# Fitting an antibody Fv to a DUF538 protein, edit by edit

This site asks a binder to cover exposed hydrophobic side chains while accommodating the acids and bases scattered around them. The target is a DUF538 family protein from flowering plants (Magnoliopsida), and the surface in question spans a helix, several strands and their loops. All structures and binding effects here come from computation, not experiment.

Target sequence: MKMATALLEEFGLPLGLLPLAEVIEVGFVRATGYMWITQRKKVEHRFKMVSKQVSYDAEITGYVKAKCIKKLKGVKAKELMLWPPVNEITVDHPPTGKIHFKSLAGVTKTFPVEAFAAGQ

Starting Fv: VH: QVQLVQSGAEVKKPGSSVKVSCKASGGNFRRDVIHWVRQAPGQGLEWMGIIIVARDIPYYNQRFKGRVTITADESTSTAYMELSSLRSEDTAVYYCAREENEVFSPQGMDVWGQGTLVTVSS VL: DIVMTQTPLSLSVTPGQPASISCRSSQSLDEDDGSSSVHWYLQKPGQSPQLLIYEVSNRFSGVPDRFSGSGSGTDFTLKISRVEAEDVGVYYCMQYSFGSVTFGQGTKLEIK

Computed backbone of the complex, before any changes:
């Protein structure tokens, strides 16, 4: 868990963005930006400020760069009866207080960054 | 202490293939990213690609795409680089080097193998 | 591909004198690349390369404090405040970004 939080902090991402439970392994390769996180089982989390339910698979992968995760896998955000996969998460630079979740289908949802702060 | 020990020198004919091994010891191989870097005689260093051992995912320098295959065997803590369709220009010392995949570790290739000379001649 | 251009390619230095090696990238390493960084390696005669400086300015463990790195954007520098005989060899800068790792051509350091 500390290693996943450290990764988020280094790249300017909200520390509560990945509210995982029993993390087994965290890896990151700077040459490619590739990261992976393995946890014991799937976790669902509700971000109260924005009333958004997000699922985190046992295996999460993506490519991390400054204020951004691209080609994200293993994260889905509930929309009505469906769970569209989240493909990209981006924090604005320069800061605007906004964070963007882009689905695999290309639909973008924008939220306040503080909705994903540690403890949320 | 982490060490990388490579296979011995090879002499090859043009058109053939070579497979160089790189055995890791003294660390946790699963946590390693193994780079392959070559150096032609009197020339500089040229990056060939990597293998992310924990994920079994290689990435290649575009210049070598189609000729290089990088693999790893966790059970023997050994990485391999195979270069096919050899040409005289492929004569070089081939190095493996490790990068640790932990956050906040020193970055870059901090442990290097001794090098493997591959000579391609008719 | 990002090209890393080193200058000079050869350097002959009197012991105790400073040395400076420049490395220039073909495009800026500051923007949209959270993993973009410059490292410096030394290859002593007959040896494998060894890491000297990582992430522009951080000395690797065991590297003497006479070595320092600096730079941003396209321009990066390795400095040796007082060259010693053990410093002979070829110095390489290296950058990496998503999907790209490139070395400079090398700078050979010799003692006068």
């Amino acid at each position: 868990m500390k290693m996943a939080t450290a990764l988020l902090e280094e790249f300017g991402l909200p520390l509560g963005l990945l509210p995982l439970a029993e993390v087994i392994e965290v890896g990151f390769v700077r040459a490619t930006g590739y990261m992976w996180i393995t946890q014991r089982k799937k976790v669902e989390h509700r971000f109260k400020m924005v009333s958004k339910q997000v699922s985190y698979d046992a295996e999460i992968t993506g490519y991390v760069k400054a204020k951004c995760i691209k080609k994200l896998k293993g994260v889905k955000a509930k929309e009505l009866m469906l769970w569209p996969p989240v493909n990209e998460i981006t924090v604005d630079h320069p800061p605007t207080g906004k964070i963007h979740f882009k689905s695999l289908a290309g639909v973008t949802k924008t939220f306040p960054v503080e909705a994903f702060a540690a403890g949320q | 202490q982490v060490q990388l020990v490579q296979s011995g020198a090879e002499v090859k004919k043009p058109g053939s293939s070579v497979k160089v091994s790189c055995k890791a010891s003294g660390g946790n191989f699963r946590r390693d990213v193994i780079h392959w870097v070559r150096q032609a005689p009197g020339q500089g260093l040229e990056w060939m690609g990597i293998i992310i051992v924990a994920r079994d995912i290689p990435y290649y320098n575009q210049r070598f795409k189609g000729r290089v295959t990088i693999t790893a065997d966790e059970s023997t803590s050994t990485a391999y680089m195979e270069l096919s369709s050899l040409r005289s220009e492929d004569t070089a010392v081939y190095y493996c080097a490790r990068e640790e995949n932990e956050v906040f570790s020193p970055q870059g290739m901090d442990v290097w193998g001794q090098g493997t000379l591959v000579t391609v001649s008719s | 591909d990002i090209v890393m251009t080193q200058t000079p390619l050869s350097l002959s230095v009197t012991p105790g004198q400073p040395a400076s090696i420049s490395c220039r990238s073909s495009q800026s390493l500051d923007e949209d690349d959270g993993s973009s960084s410059v490292h410096w390696y030394l290859q002593k005669p007959g040896q494998s390369p060894q890491l000297l400086i990582y992430e522009v300015s951080n000395r690797f463990s065991g590297v003497p404090d006479r070595f320092s790195g600096s730079g941003s954007g396209t321009d990066f520098t390795l400095k040796i405040s007082r060259v010693e005989a053990e410093d002979v060899g070829v110095y390489y800068c290296m950058q990496y970004s998503f999907g790209s790792v490139t070395f400079g051509q090398g700078t050979k350091l010799e003692i006068k």

Binder residues carry H: or L: for the heavy or light chain, and target residues have no prefix. Numbering is sequential along each chain.

In the starting model, CDR-H2 covers V29, Y34 and W36, while CDR-H3 pairs with the backbone of F28 and reaches the helix at M3, A6 and L7. CDR-L3 lies against the loop from R30 to G33. Salt bridges join H:R30 to E25, H:R55 to E59 and L:E55 to R30.

## 1. H:P106R

With H:P106R, computed binding goes up sharply, and this design becomes the incumbent. The CDR-H3 proline has no stable contact with the target, whereas arginine forms a salt bridge with E10 and lies against R30 despite their like charges. H:E99 and the backbone of H:V103 also gain hydrogen bonds to R30. The benefit probably combines the new charge pair with a better seated loop.

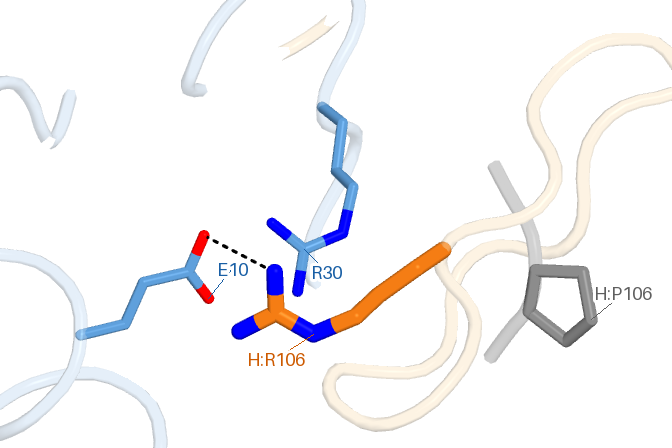
H:P106R beside E10 and R30, with the old side chain gray, the new one orange and target residues blue. These views use one predicted model apiece and draw its polar contacts as dashes; the discussion ignores those that don't recur across predictions.

## 2. H:I52H + H:E99Y + H:R106D + L:S100Y

The combination H:I52H + H:E99Y + H:R106D + L:S100Y is predicted to be strongly deleterious and is dropped. It yields no reliable pose, so only the old contacts offer clues. H:I52 covers V29, Y34 and W36, H:E99 bonds to the R30 backbone, and L:S100 merely grazes A31. Aspartate at H:106 would face E10 with a like charge, which makes it a plausible culprit, but the edits cannot be separated.

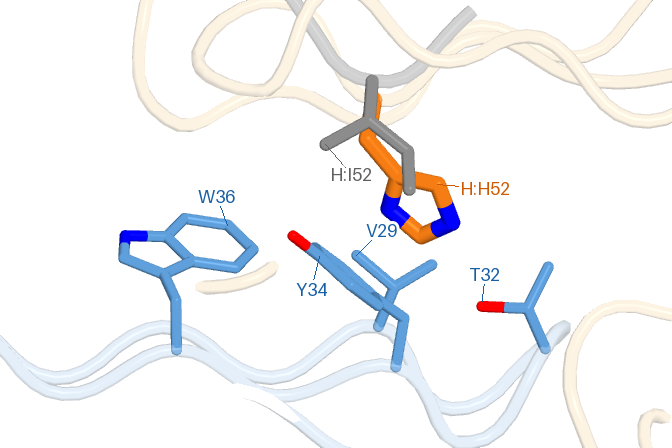
H:I52H overlaid on the incumbent's pose, with V29, T32, Y34 and W36.

## 3. L:D33N

The modelled interface improves with L:D33N, which joins H:P106R in the incumbent. This CDR-L1 aspartate sits close to another acid, E10. Asparagine keeps roughly the same shape without the charge and only brushes K67, so relief of repulsion is a likelier explanation than added packing.

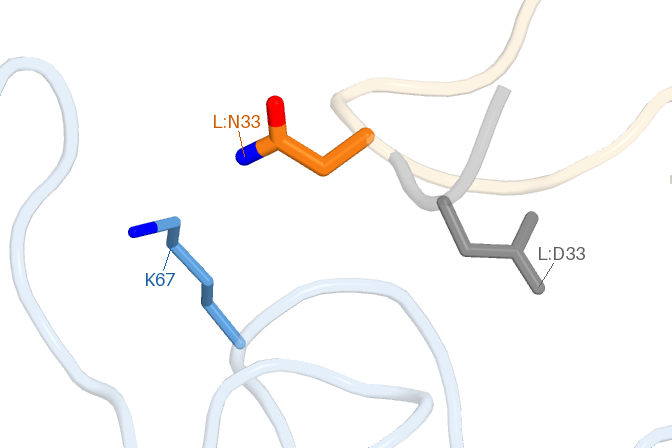
L:D33N near K67, with the previous binder overlaid on the new pose.

## 4. H:R55I + H:V103F + L:D32Q + L:V101M

Computed binding drops steeply for H:R55I + H:V103F + L:D32Q + L:V101M, and the incumbent stays. The variant cannot be placed with confidence. Isoleucine cannot reproduce the H:R55 salt bridge to E59, and phenylalanine may crowd the spot where H:V103 meets M3, L7 and V26. The original light-chain residues make only glancing contacts, though that does not clear their replacements.

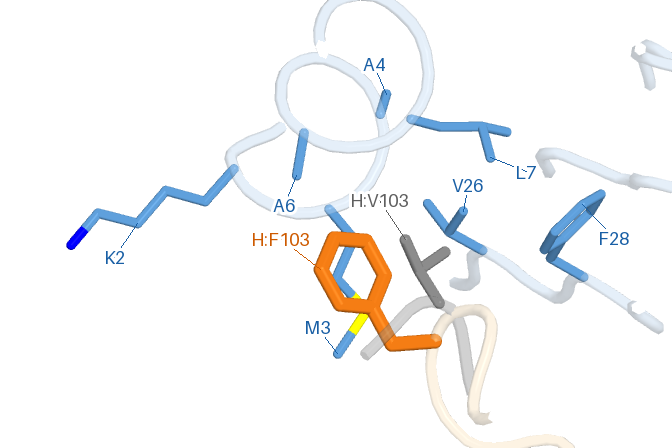
H:V103F overlaid on the incumbent's pose, among residues including M3, L7, V26 and F28.

## 5. H:G108L

On its own, H:G108L is predicted to be very harmful, so the incumbent is unchanged. Neither glycine nor leucine holds a lasting target contact at this CDR-H3 position. The losses appear elsewhere: H:V33 leaves V29, and the hydrogen bonds from H:E99 to R30 and H:N101 to F28 disappear. In this sequence background, the added bulk may shift the loop.

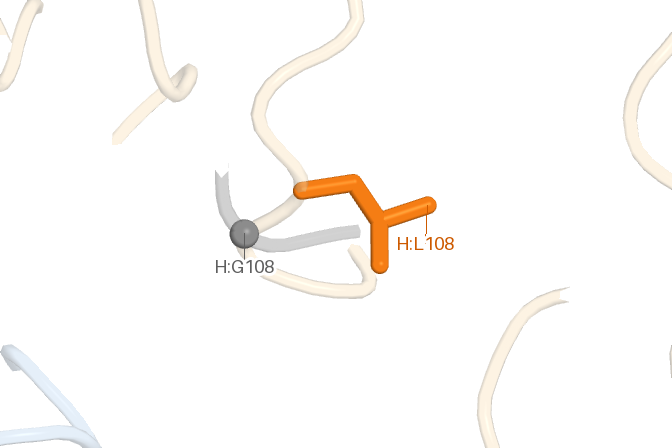
H:G108L, with no target residue near enough to draw.

## 6. H:R55N + H:V103W + H:S105W + H:R106K

With H:R55N + H:V103W + H:S105W + H:R106K, the modelled interface deteriorates badly, and none of the edits is kept. No trustworthy pose emerges. Asparagine removes the charge that pairs with E59, and the tryptophans add bulk where the CDR-H3 backbone bonds to R30. Lysine preserves the positive charge at H:106, but this design cannot tell us whether it would serve alone.

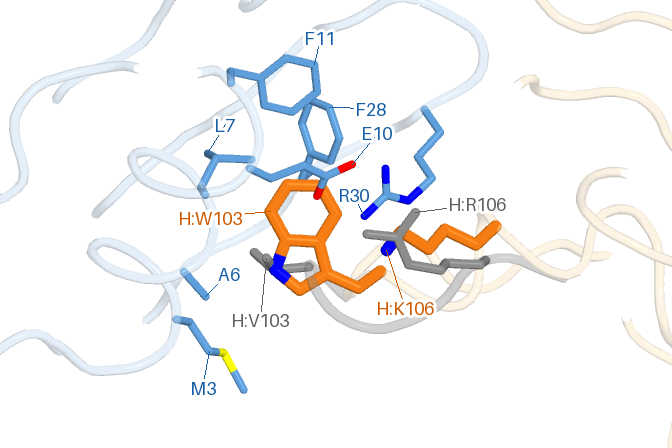
H:V103W and H:R106K overlaid on the incumbent's pose, near M3, L7, E10 and R30.

## 7. L:Y96Q

L:Y96Q sends computed binding down, and tyrosine stays. Its ring in CDR-L3 rests against R30 and A31, which glutamine hardly reaches. The H:E99 bond to the R30 backbone also goes. A broad, rigid ring seems to support this target loop better than a flexible amide.

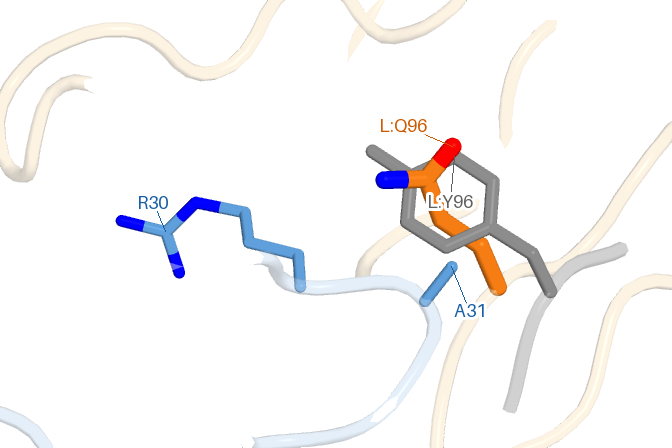
L:Y96Q beside R30 and A31.

## 8. L:F98Y

L:F98Y is predicted to be neutral and is not carried forward. Although this CDR-L3 phenylalanine contacts the target in the starting model, it has no persistent partner in the incumbent. Tyrosine leans on K65 with no evident gain, suggesting that the hydroxyl is tolerated but adds little.

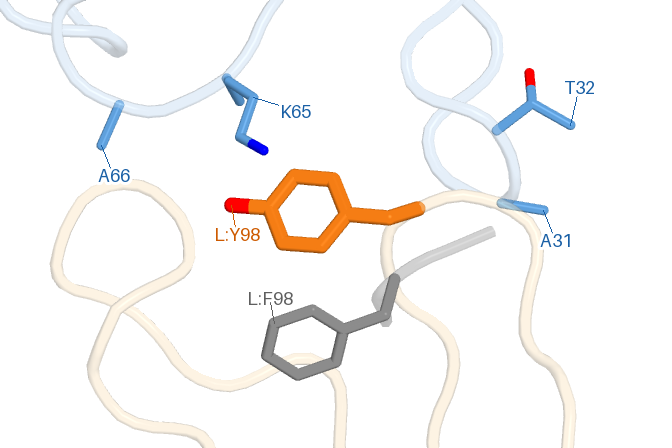
L:F98Y with A31, T32, K65 and A66.

## 9. H:R55G

A large fall in computed binding follows H:R55G, so the incumbent holds. In CDR-H2, the arginine lies against Y34 and W36, hydrogen-bonds to Y34 and pairs with E59. Glycine offers none of that side-chain chemistry and may also loosen the loop, although its pose is too uncertain to inspect.

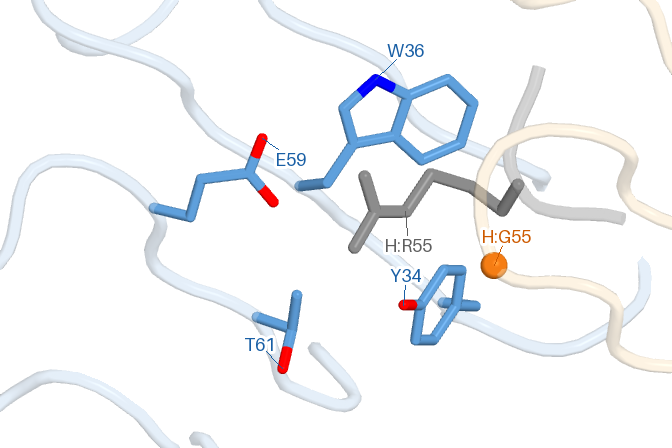
H:R55G with Y34, W36, E59 and T61.

## 10. H:R106I

H:R106I is predicted to be highly deleterious and is discarded. Isoleucine finds no stable partner, giving up both the E10 salt bridge and the packing against R30. H:E99 and H:S105 lose their hydrogen bonds to R30, and H:F104 leaves M3. Together with design 1, this suggests that arginine contributes more than simply getting rid of proline.

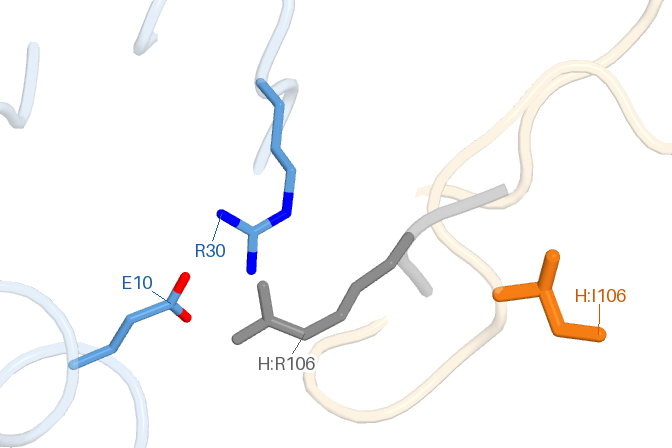
H:R106I beside E10 and R30.

## 11. H:R31L + H:F104Y + L:S35M + L:V101T

The modelled interface deteriorates greatly under H:R31L + H:F104Y + L:S35M + L:V101T, leaving the incumbent in place. Tyrosine keeps the contacts with M3 and A6, methionine reaches F11, and threonine skims A31 as valine does. H:R31L gives up a faint contact with V26, and the H:E99 bond to R30 is lost. These modest changes do not readily explain so large a decline.

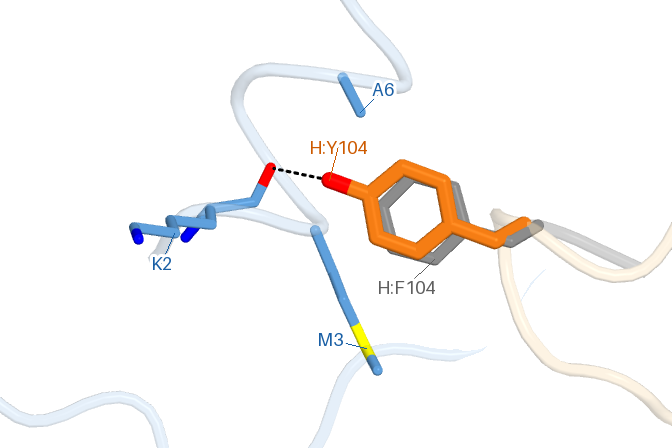
H:F104Y with K2, M3 and A6.

## 12. H:R30G

Computed binding goes far down with H:R30G, and the edit is rejected. This CDR-H1 arginine forms a salt bridge with E25, while glycine makes no lasting contact. CDR-H3 also loses hydrogen bonds to the backbones of F28 and R30, so the charge pair may help position the neighbouring loop.

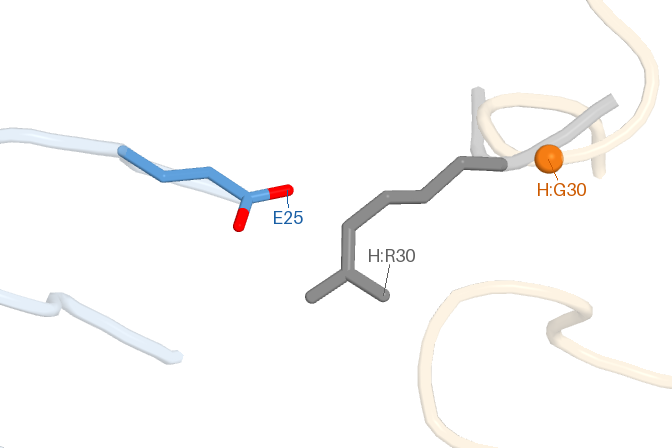
H:R30G beside E25.

## 13. H:E99Q

H:E99Q is predicted to be harmful, so glutamate remains. Despite its similar size, glutamine fails to keep the hydrogen bond to the R30 backbone, perhaps because an amide is a weaker acceptor than a carboxylate. H:N101 trades its backbone pairing with F28 for other contacts along V26 to F28, while H:V103 loses its bond to R30 and H:F104 leaves A6.

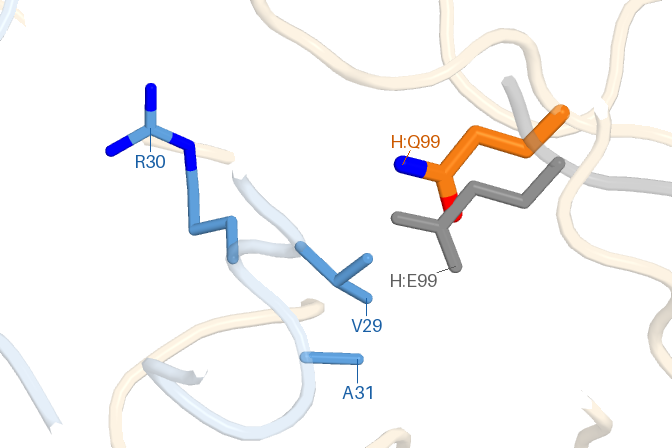
H:E99Q with V29, R30 and A31.

## 14. H:I57K + H:N101S + H:F104R + H:G108L

For H:I57K + H:N101S + H:F104R + H:G108L, computed binding goes up, and all four edits enter the incumbent. Lysine still lies against Y34, and serine retains both the F28 backbone pairing and the W36 contact. Arginine at H:104 only grazes K2 and A6, while H:V103 picks up packing against A6.

Leucine at H:108 now rests on R30 and A31, although the same edit alone is predicted to be very harmful in design 5. The accompanying edits may let the loop accommodate it, but no single edit can take the credit.

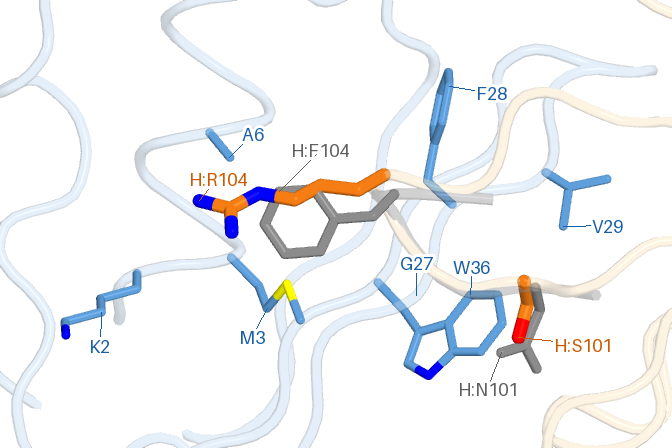
H:N101S and H:F104R among residues including K2, A6, F28 and W36.

## 15. H:I52T

H:I52T leaves computed binding essentially unchanged, and the incumbent keeps isoleucine. Threonine holds V29 and W36 but loses Y34, and H:Y59 parts from Y63. Its similar branched shape apparently preserves enough of the CDR-H2 packing.

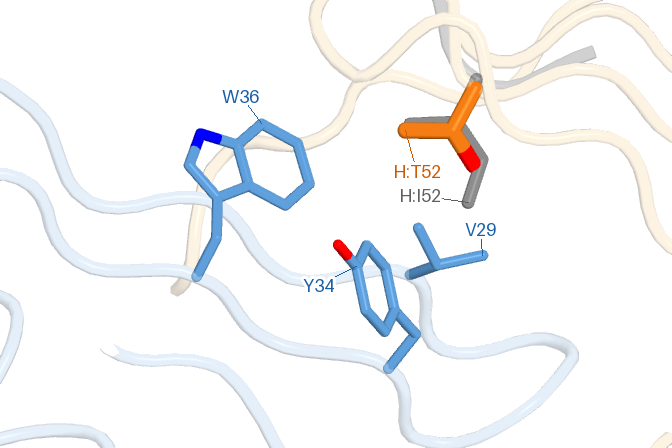
H:I52T with V29, Y34 and W36.

## What this target wants from a binder

Design 14 is the best of the series, with predicted binding far above the start. It carries H:I57K + H:N101S + H:F104R + H:P106R + H:G108L + L:D33N.

Final Fv: VH: QVQLVQSGAEVKKPGSSVKVSCKASGGNFRRDVIHWVRQAPGQGLEWMGIIIVARDKPYYNQRFKGRVTITADESTSTAYMELSSLRSEDTAVYYCAREESEVRSRQLMDVWGQGTLVTVSS VL: DIVMTQTPLSLSVTPGQPASISCRSSQSLDEDNGSSSVHWYLQKPGQSPQLLIYEVSNRFSGVPDRFSGSGSGTDFTLKISRVEAEDVGVYYCMQYSFGSVTFGQGTKLEIK

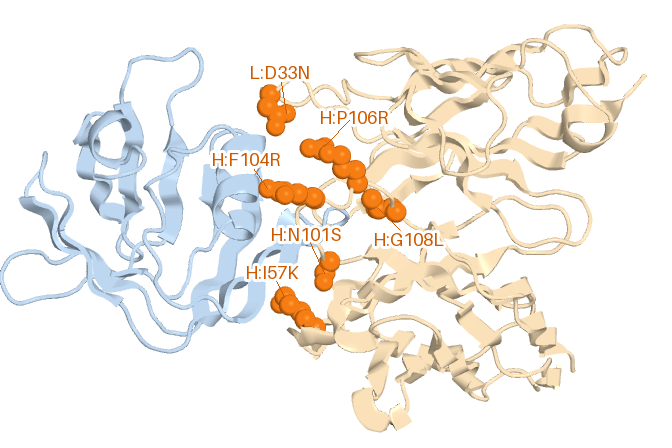
The whole final complex, with the target pale blue, the binder pale orange and side chains that differ from the start as orange spheres.

The predictions favor arginines at H:30, H:55 and H:106, facing E25, E59 and E10 respectively, and neutral asparagine over aspartate at L:33 near E10. Around R30 and A31, they prefer glutamate at H:99 to bond to the backbone and tyrosine at L:96 to supply packing.

Compact branched side chains cover the hydrophobic patches: valine at H:103 against the helix, and isoleucine or threonine at H:52 over V29 and W36. Either phenylalanine or tyrosine suits L:98, and both asparagine and serine at H:101 allow backbone pairing with F28.

The models argue against stripping those arginines or disturbing the CDR-H3 hydrogen bonds to F28 and R30. Large aromatics at H:103 are suspect, though they appear only alongside other edits. Leucine at H:108 is favored only as part of the design 14 combination.